Biochemist: The target is a ParE-like toxin domain from a bacterial type II toxin-antitoxin system: MTRIAEVIQAPVFEKQKKKLHKQDIKNLDTAVRTIINNPVAGDMKKGDLQGIRVYKYKSNDRQILLAYKVSDSTLFLYAFGSHENFYRDLKKYLQK

The starting minibinder, our first reference, is: EDFFVLIYSPGKEDKPGYTIWTVVPISEKEFKELFNLAKEYAKKPSPELKKKLRDILKRVSGGDEARAFLISSNDVPIEIDLQ

Folding the sequences together gives this model.
């Protein structure tokens, strides 16, 4: 199938990554590697988030949600978080 | 398992504030070589290690990019910044 040829990180994603401790960065980057090797790993979202997938992974006993989109061979990394309000915050970000 | 390196792609201005990486497939041998040298360079930078890393990155990507990111399923991720 389509292999990822390009990864694009949104400014929000990069800012969030800078706040992480070393082990959390490792787990995030491992999740990104998993998505590059299997772009359909995350659940496809509907409605206001149509086209967005969310991959769930554990980091330090917490569930992390990573929002991304695949268009052609490009992987767009939008945001991640462990908050229950993750989807509401993501919708607000993408609408602007 | 697939092996690749992320090569920084400067100069794309249609997405301000975004960071763009080109995904370059490489062999396991190339990945191990890059990973080992990148770990050594991170601990003790030297002109010799810098040249070795630049030469490998040029060989695998065909370009002159000096910034790359290595991730594996088993090890701590490593950013290579030779700028």
């Amino acid at each position: 199938m389509t292999r990822i040829a390009e990864v694009i990180q949104a400014p929000v994603f990069e800012k969030q990554k800078k706040k992480l401790h070393k082990q959390d960065i490792k787990n995030l980057d491992t999740a990104v590697r998993t998505i590059i090797n299997n772009p359909v790993a995350g659940d496809m979202k509907k409605g206001d988030l149509q086209g967005i997938r969310v991959y769930k992974y554990k980091s330090n006993d917490r569930q992390i949600l990573l929002a991304y989109k695949v268009s052609d061979s490009t992987l767009f990394l939008y945001a991640f978080g462990s908050h229950e309000n993750f989807y509401r915050d993501l919708k607000k970000y993408l609408q602007k | 398992e697939d092996f690749f390196v992320l090569i920084y792609s400067p100069g794309k201005e249609d997405k301000p504030g975004y960071t763009i990486w080109t995904v370059v497939p490489i062999s396991e041998k190339e990945f191990k070589e890059l990973f080992n040298l990148a770990k050594e360079y991170a601990k003790k930078p030297s002109p010799e290690l810098k040249k070795k890393l630049r030469d490998i990155l040029k060989r695998v990507s065909g370009g002159d990019e000096a910034r790359a990111f290595l991730i594996s399923s088993n090890d701590v991720p490593i950013e290579i910044d030779l700028q």

Where do they meet?

Structural biologist: The binder's second strand pairs with the target's backbone from A5 to Q9, while other binder residues face the target helix bearing K26, D29, R33 and I36. All structures and outcomes here are computed, not measured.

Biochemist: Binder W21 pairs with target V7 and rests against Q9. How does W21I compare in predicted affinity?

Structural biologist: It falls far short of the reference, with no reliable pose. Isoleucine suits strands, so the missing flat ring may be the problem.

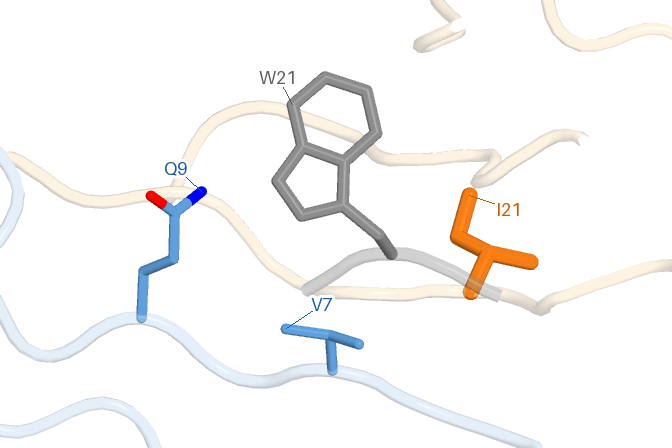
W21I laid onto the earlier design's pose near V7 and Q9, with the old side chain gray, the new orange and target residues blue. The close-ups each come from a single predicted structure, whose polar contacts are dashed; the text follows the consensus of the predictions, so the two can differ.

Biochemist: Binder S72 only grazes target T30 and R33. Evaluate S72F: better, worse or equivalent in the model?

Structural biologist: A better predicted binder, and the new reference. The ring lies against target D29 and R33, probably covering side-chain surface that serine cannot reach. Binder E79 also gains a salt bridge to target K17.

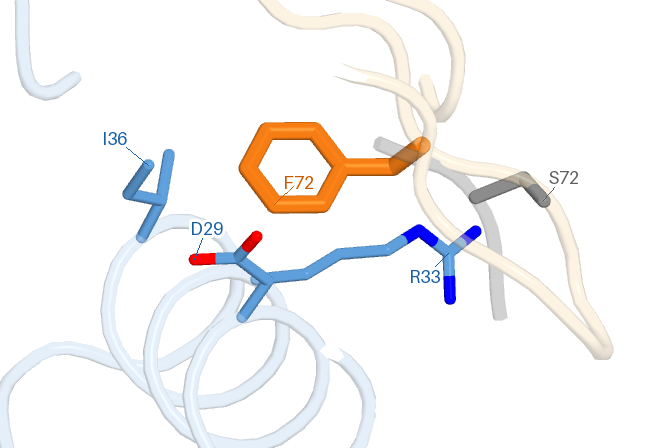
S72F with target D29, R33 and I36.

Biochemist: Binder V23 contacts target I4, A5 and E6, hydrogen-bonding to A5's backbone. Would V23P be a predicted upgrade?

Structural biologist: No, a large downgrade, without a credible pose. Proline lacks an amide hydrogen and likely disrupts the strand pairing.

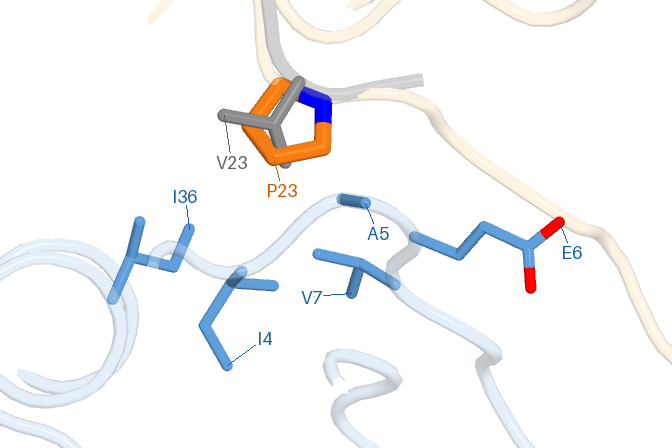
V23P with target I4 to V7 and I36.

Biochemist: Binder Y18, in a loop, sits against target I8, A10 and P11. Is predicted binding preserved, improved or reduced following Y18W?

Structural biologist: Preserved, so tyrosine stays. Tryptophan additionally reaches target Q9 and Y78, but the smaller ring apparently suffices.

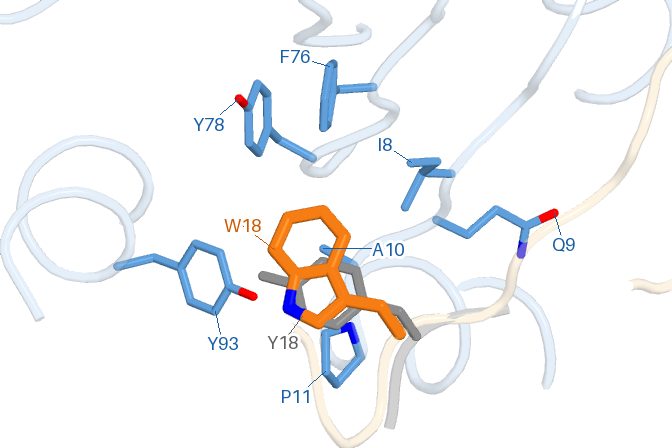
Y18W with target I8 to P11, F76, Y78 and Y93.

Biochemist: Binder F72 covers target D29 and R33. How does F72Q compare?

Structural biologist: Its predicted affinity falls below the reference's. Glutamine just brushes target R33, suggesting that this spot prefers a broad ring to a polar group.

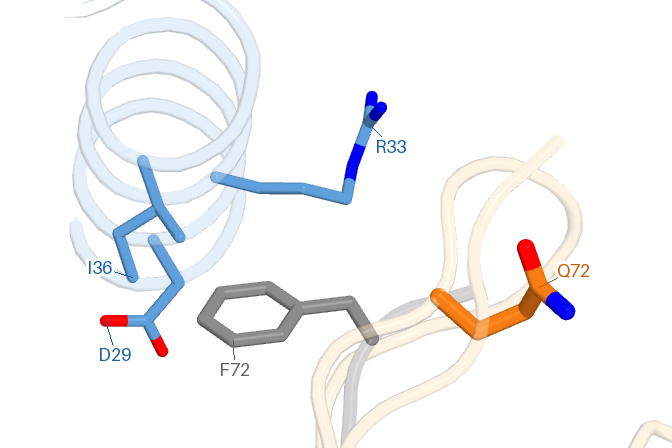
F72Q with target D29, R33 and I36.

Biochemist: Evaluate I20T+W21F+A42E+L70I. Binder I20 touches target E6 and I8, and W21 touches V7 and Q9. Binder A42 has no lasting contact, and L70 skims target D29.

Structural biologist: A better predicted binder, so all four carry forward. T20 keeps its contacts, and F21 keeps the backbone pairing and Q9 packing. From a binder helix, E42 meets target K22 and forms a salt bridge with K26, while I70 settles against target D29. The charge pairing plausibly helps, but no single replacement can be credited.

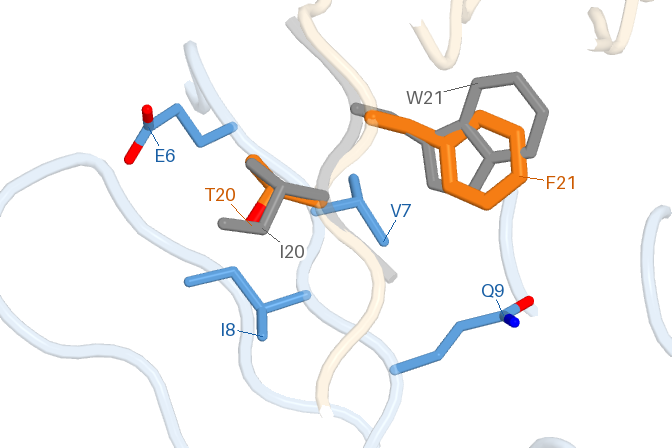
W21F and I20T with target E6 to Q9.

Biochemist: Binder T20 lies against target E6 and I8. Would T20Q be an upgrade?

Structural biologist: No, a predicted downgrade, although glutamine hydrogen-bonds to target E6 and still touches I8. Threonine and isoleucine both branch near the backbone, which may steady the strand.

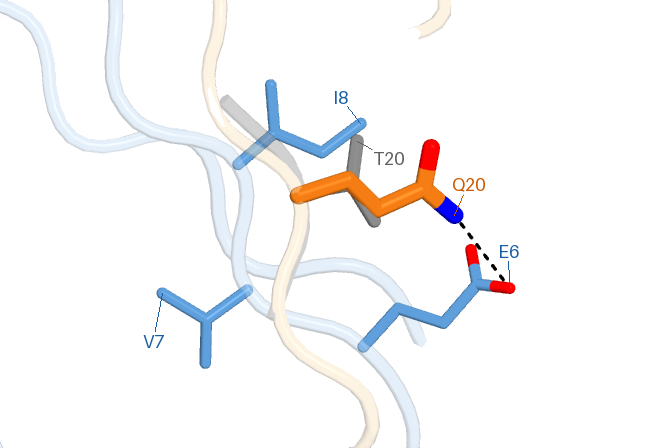
T20Q with target E6, V7 and I8.

Biochemist: Binder L6 contacts target V7 and I36, and F21 contacts V7 and Q9. Binder D75 has no steady partner, while E79 bridges to target K17 near the like-charged D29. What happens to predicted binding with L6P+F21L+D75R+E79D?

Structural biologist: It is greatly reduced, and no dependable pose emerges. A proline in the first strand and the lost ring are both suspects, but their effects cannot be separated.

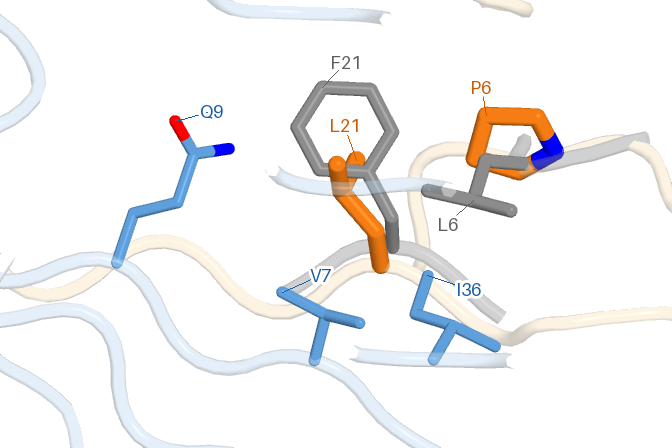
F21L and L6P with target V7, Q9 and I36.

Biochemist: How does F21M alone compare, given that binder F21 pairs with target V7 and leans on Q9?

Structural biologist: It is predicted to underperform the reference. Methionine keeps those contacts and adds packing against target V7, but binder L6 loses its own contact with V7. Together with the isoleucine result, this suggests a preference for a rigid aromatic ring.

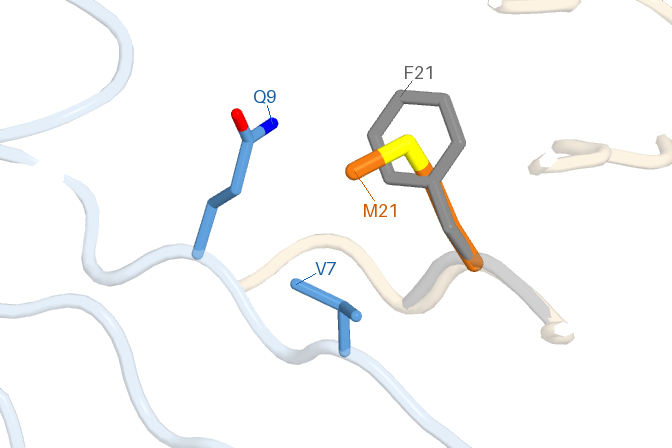
F21M with target V7 and Q9.

Biochemist: Binder P77, on the fourth strand, touches target D29 and T30 and makes a backbone hydrogen bond to K26. Evaluate P77A.

Structural biologist: A better predicted binder, which becomes the reference. Alanine keeps the target K26 and D29 contacts but drops T30, and binder N74 gains a backbone hydrogen bond to target R33. Removing proline may let the preceding loop settle.

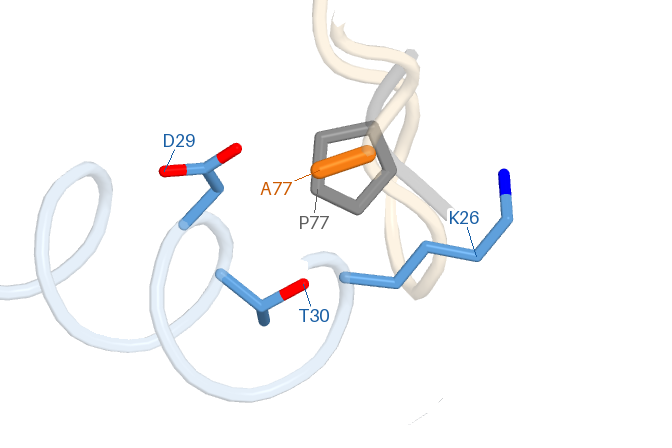
P77A with target K26, D29 and T30.

Biochemist: Binder D2, near the N-terminus, forms a salt bridge with target R3. Suppose someone swaps in D2F: an upgrade?

Structural biologist: No, the model shows a downgrade. The ring lies against target R3, which apparently does not compensate for the lost charge pair. Binder N74 also loses its hydrogen bond to target R33.

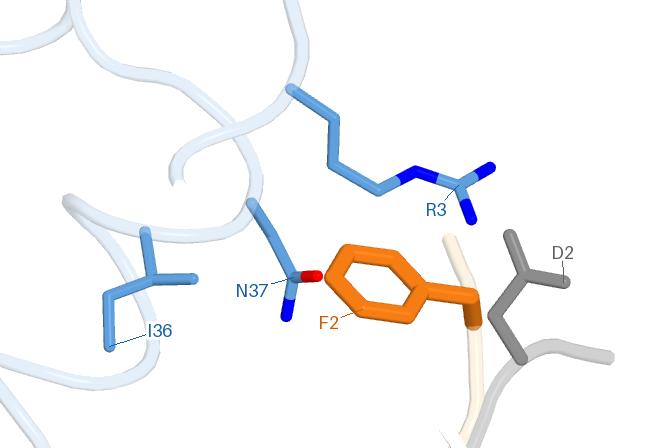
D2F with target R3, I36 and N37.

Biochemist: Binder L6 nestles against target V7 and I36. Is predicted binding preserved, improved or reduced following L6V?

Structural biologist: Sharply reduced. Valine loses target V7 and scarcely reaches I36, so it is probably too short to fill this hydrophobic spot between strand and helix.

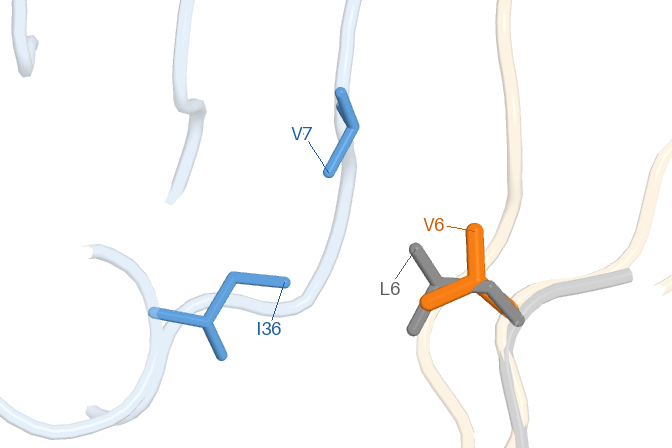
L6V with target V7 and I36.

Biochemist: Binder E1 makes no persistent target contact. How does E1D compare?

Structural biologist: Its predicted affinity closely matches the reference, which stays. Aspartate finds no partner either, as might be expected at a loose chain end.

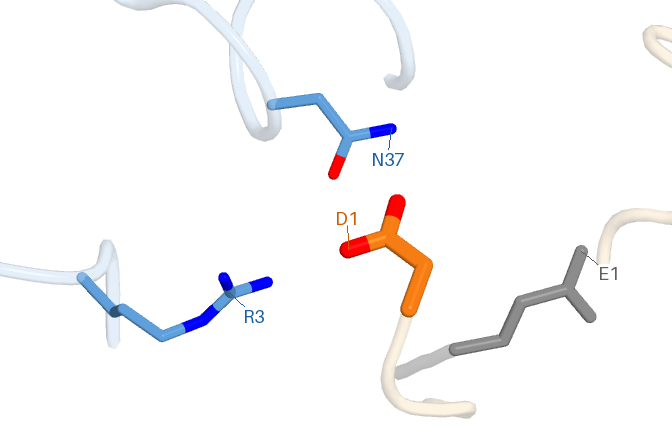
E1D with target R3 and N37.

Biochemist: Evaluate L6Y, at the leucine touching target V7 and I36.

Structural biologist: A much worse predicted binder. Tyrosine keeps target I36 but loses V7. Binder F4, T20 and V23 each shed a contact, despite new hydrogen bonds from binder Y8 to target Q9 and K17. Since valine also fares badly, the spot seems to need leucine's size and shape.

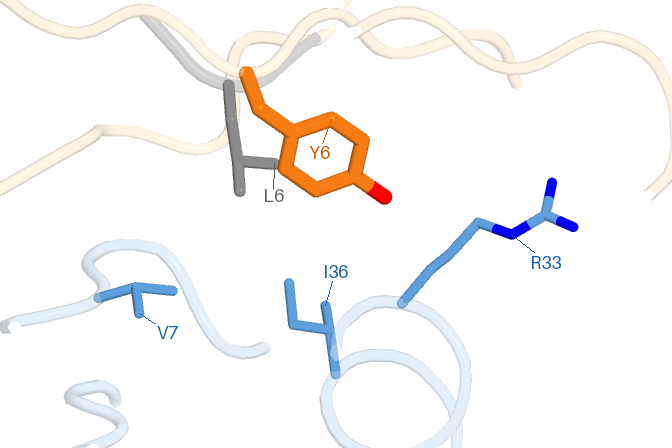
L6Y with target V7, R33 and I36.

Biochemist: Binder F4 touches target I36, E42 bridges to K26, F72 covers D29 and R33, and V76 grazes T30. Would F4Y+E42Y+F72E+V76I be an upgrade?

Structural biologist: No, a steep predicted downgrade, with no trustworthy pose. It removes a salt bridge and trades a ring for an acid beside target D29. Either could hurt, though neither is isolated here.

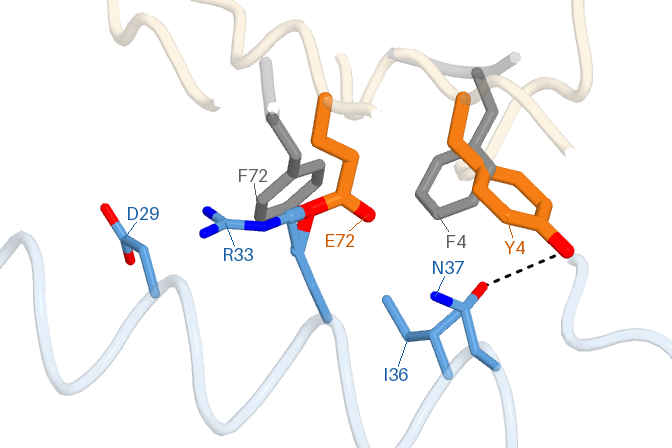
F4Y and F72E with target D29, R33, I36 and N37.

Biochemist: Binder I70 rests against target D29. Is predicted binding preserved, improved or reduced following I70E?

Structural biologist: Heavily reduced. Glutamate forms a salt bridge with target K17 but sits near the negative D29, and binder E42 and A77 both lose their bonds to target K26. Repulsion and lost hydrophobic packing probably outweigh the new pair.

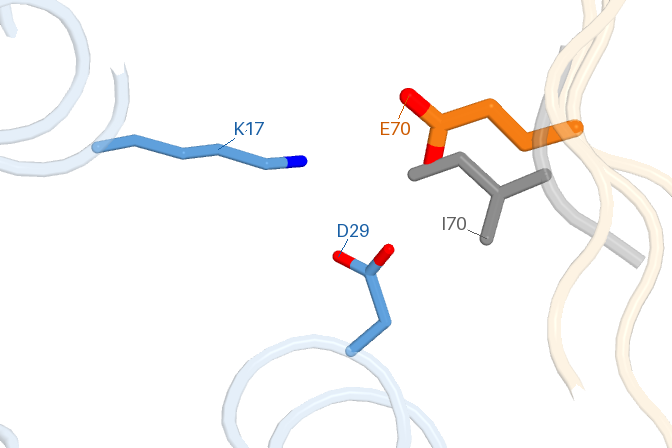
I70E with target K17 and D29.

Biochemist: Which design is best overall?

Structural biologist: The one carrying I20T+W21F+A42E+L70I+S72F+P77A. It has a confidently modelled interface and is predicted to bind far better than the start: EDFFVLIYSPGKEDKPGYTTFTVVPISEKEFKELFNLAKEYEKKPSPELKKKLRDILKRVSGGDEARAFIIFSNDVAIEIDLQ

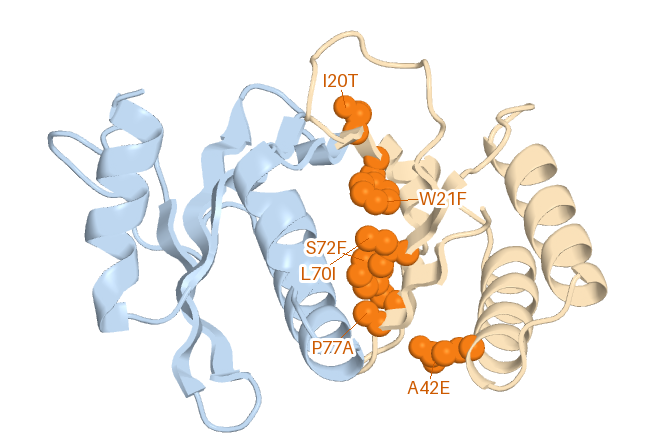
The final complex, with the target pale blue, the binder pale orange and side chains that differ from the start as orange spheres.

Biochemist: What does this target want from a binder?

Structural biologist: The predictions favor a strand paired through binder positions 19, 21 and 23, with a branched residue such as threonine at 20 and an aromatic ring at 21. They favor leucine at 6, against target V7 and I36, and either tyrosine or tryptophan at 18.

Along the target helix, they favor phenylalanine at binder position 72, a hydrophobic residue at 70 and alanine over proline at 77. An acid at 2 suits target R3. Binder E42 and E79 pair with target K26 and K17, though neither is tested alone.

The predictions argue against proline in the pairing strand, shrinking or enlarging binder L6, and an acid at 70 beside target D29. Extra contacts alone do not ensure better predicted binding.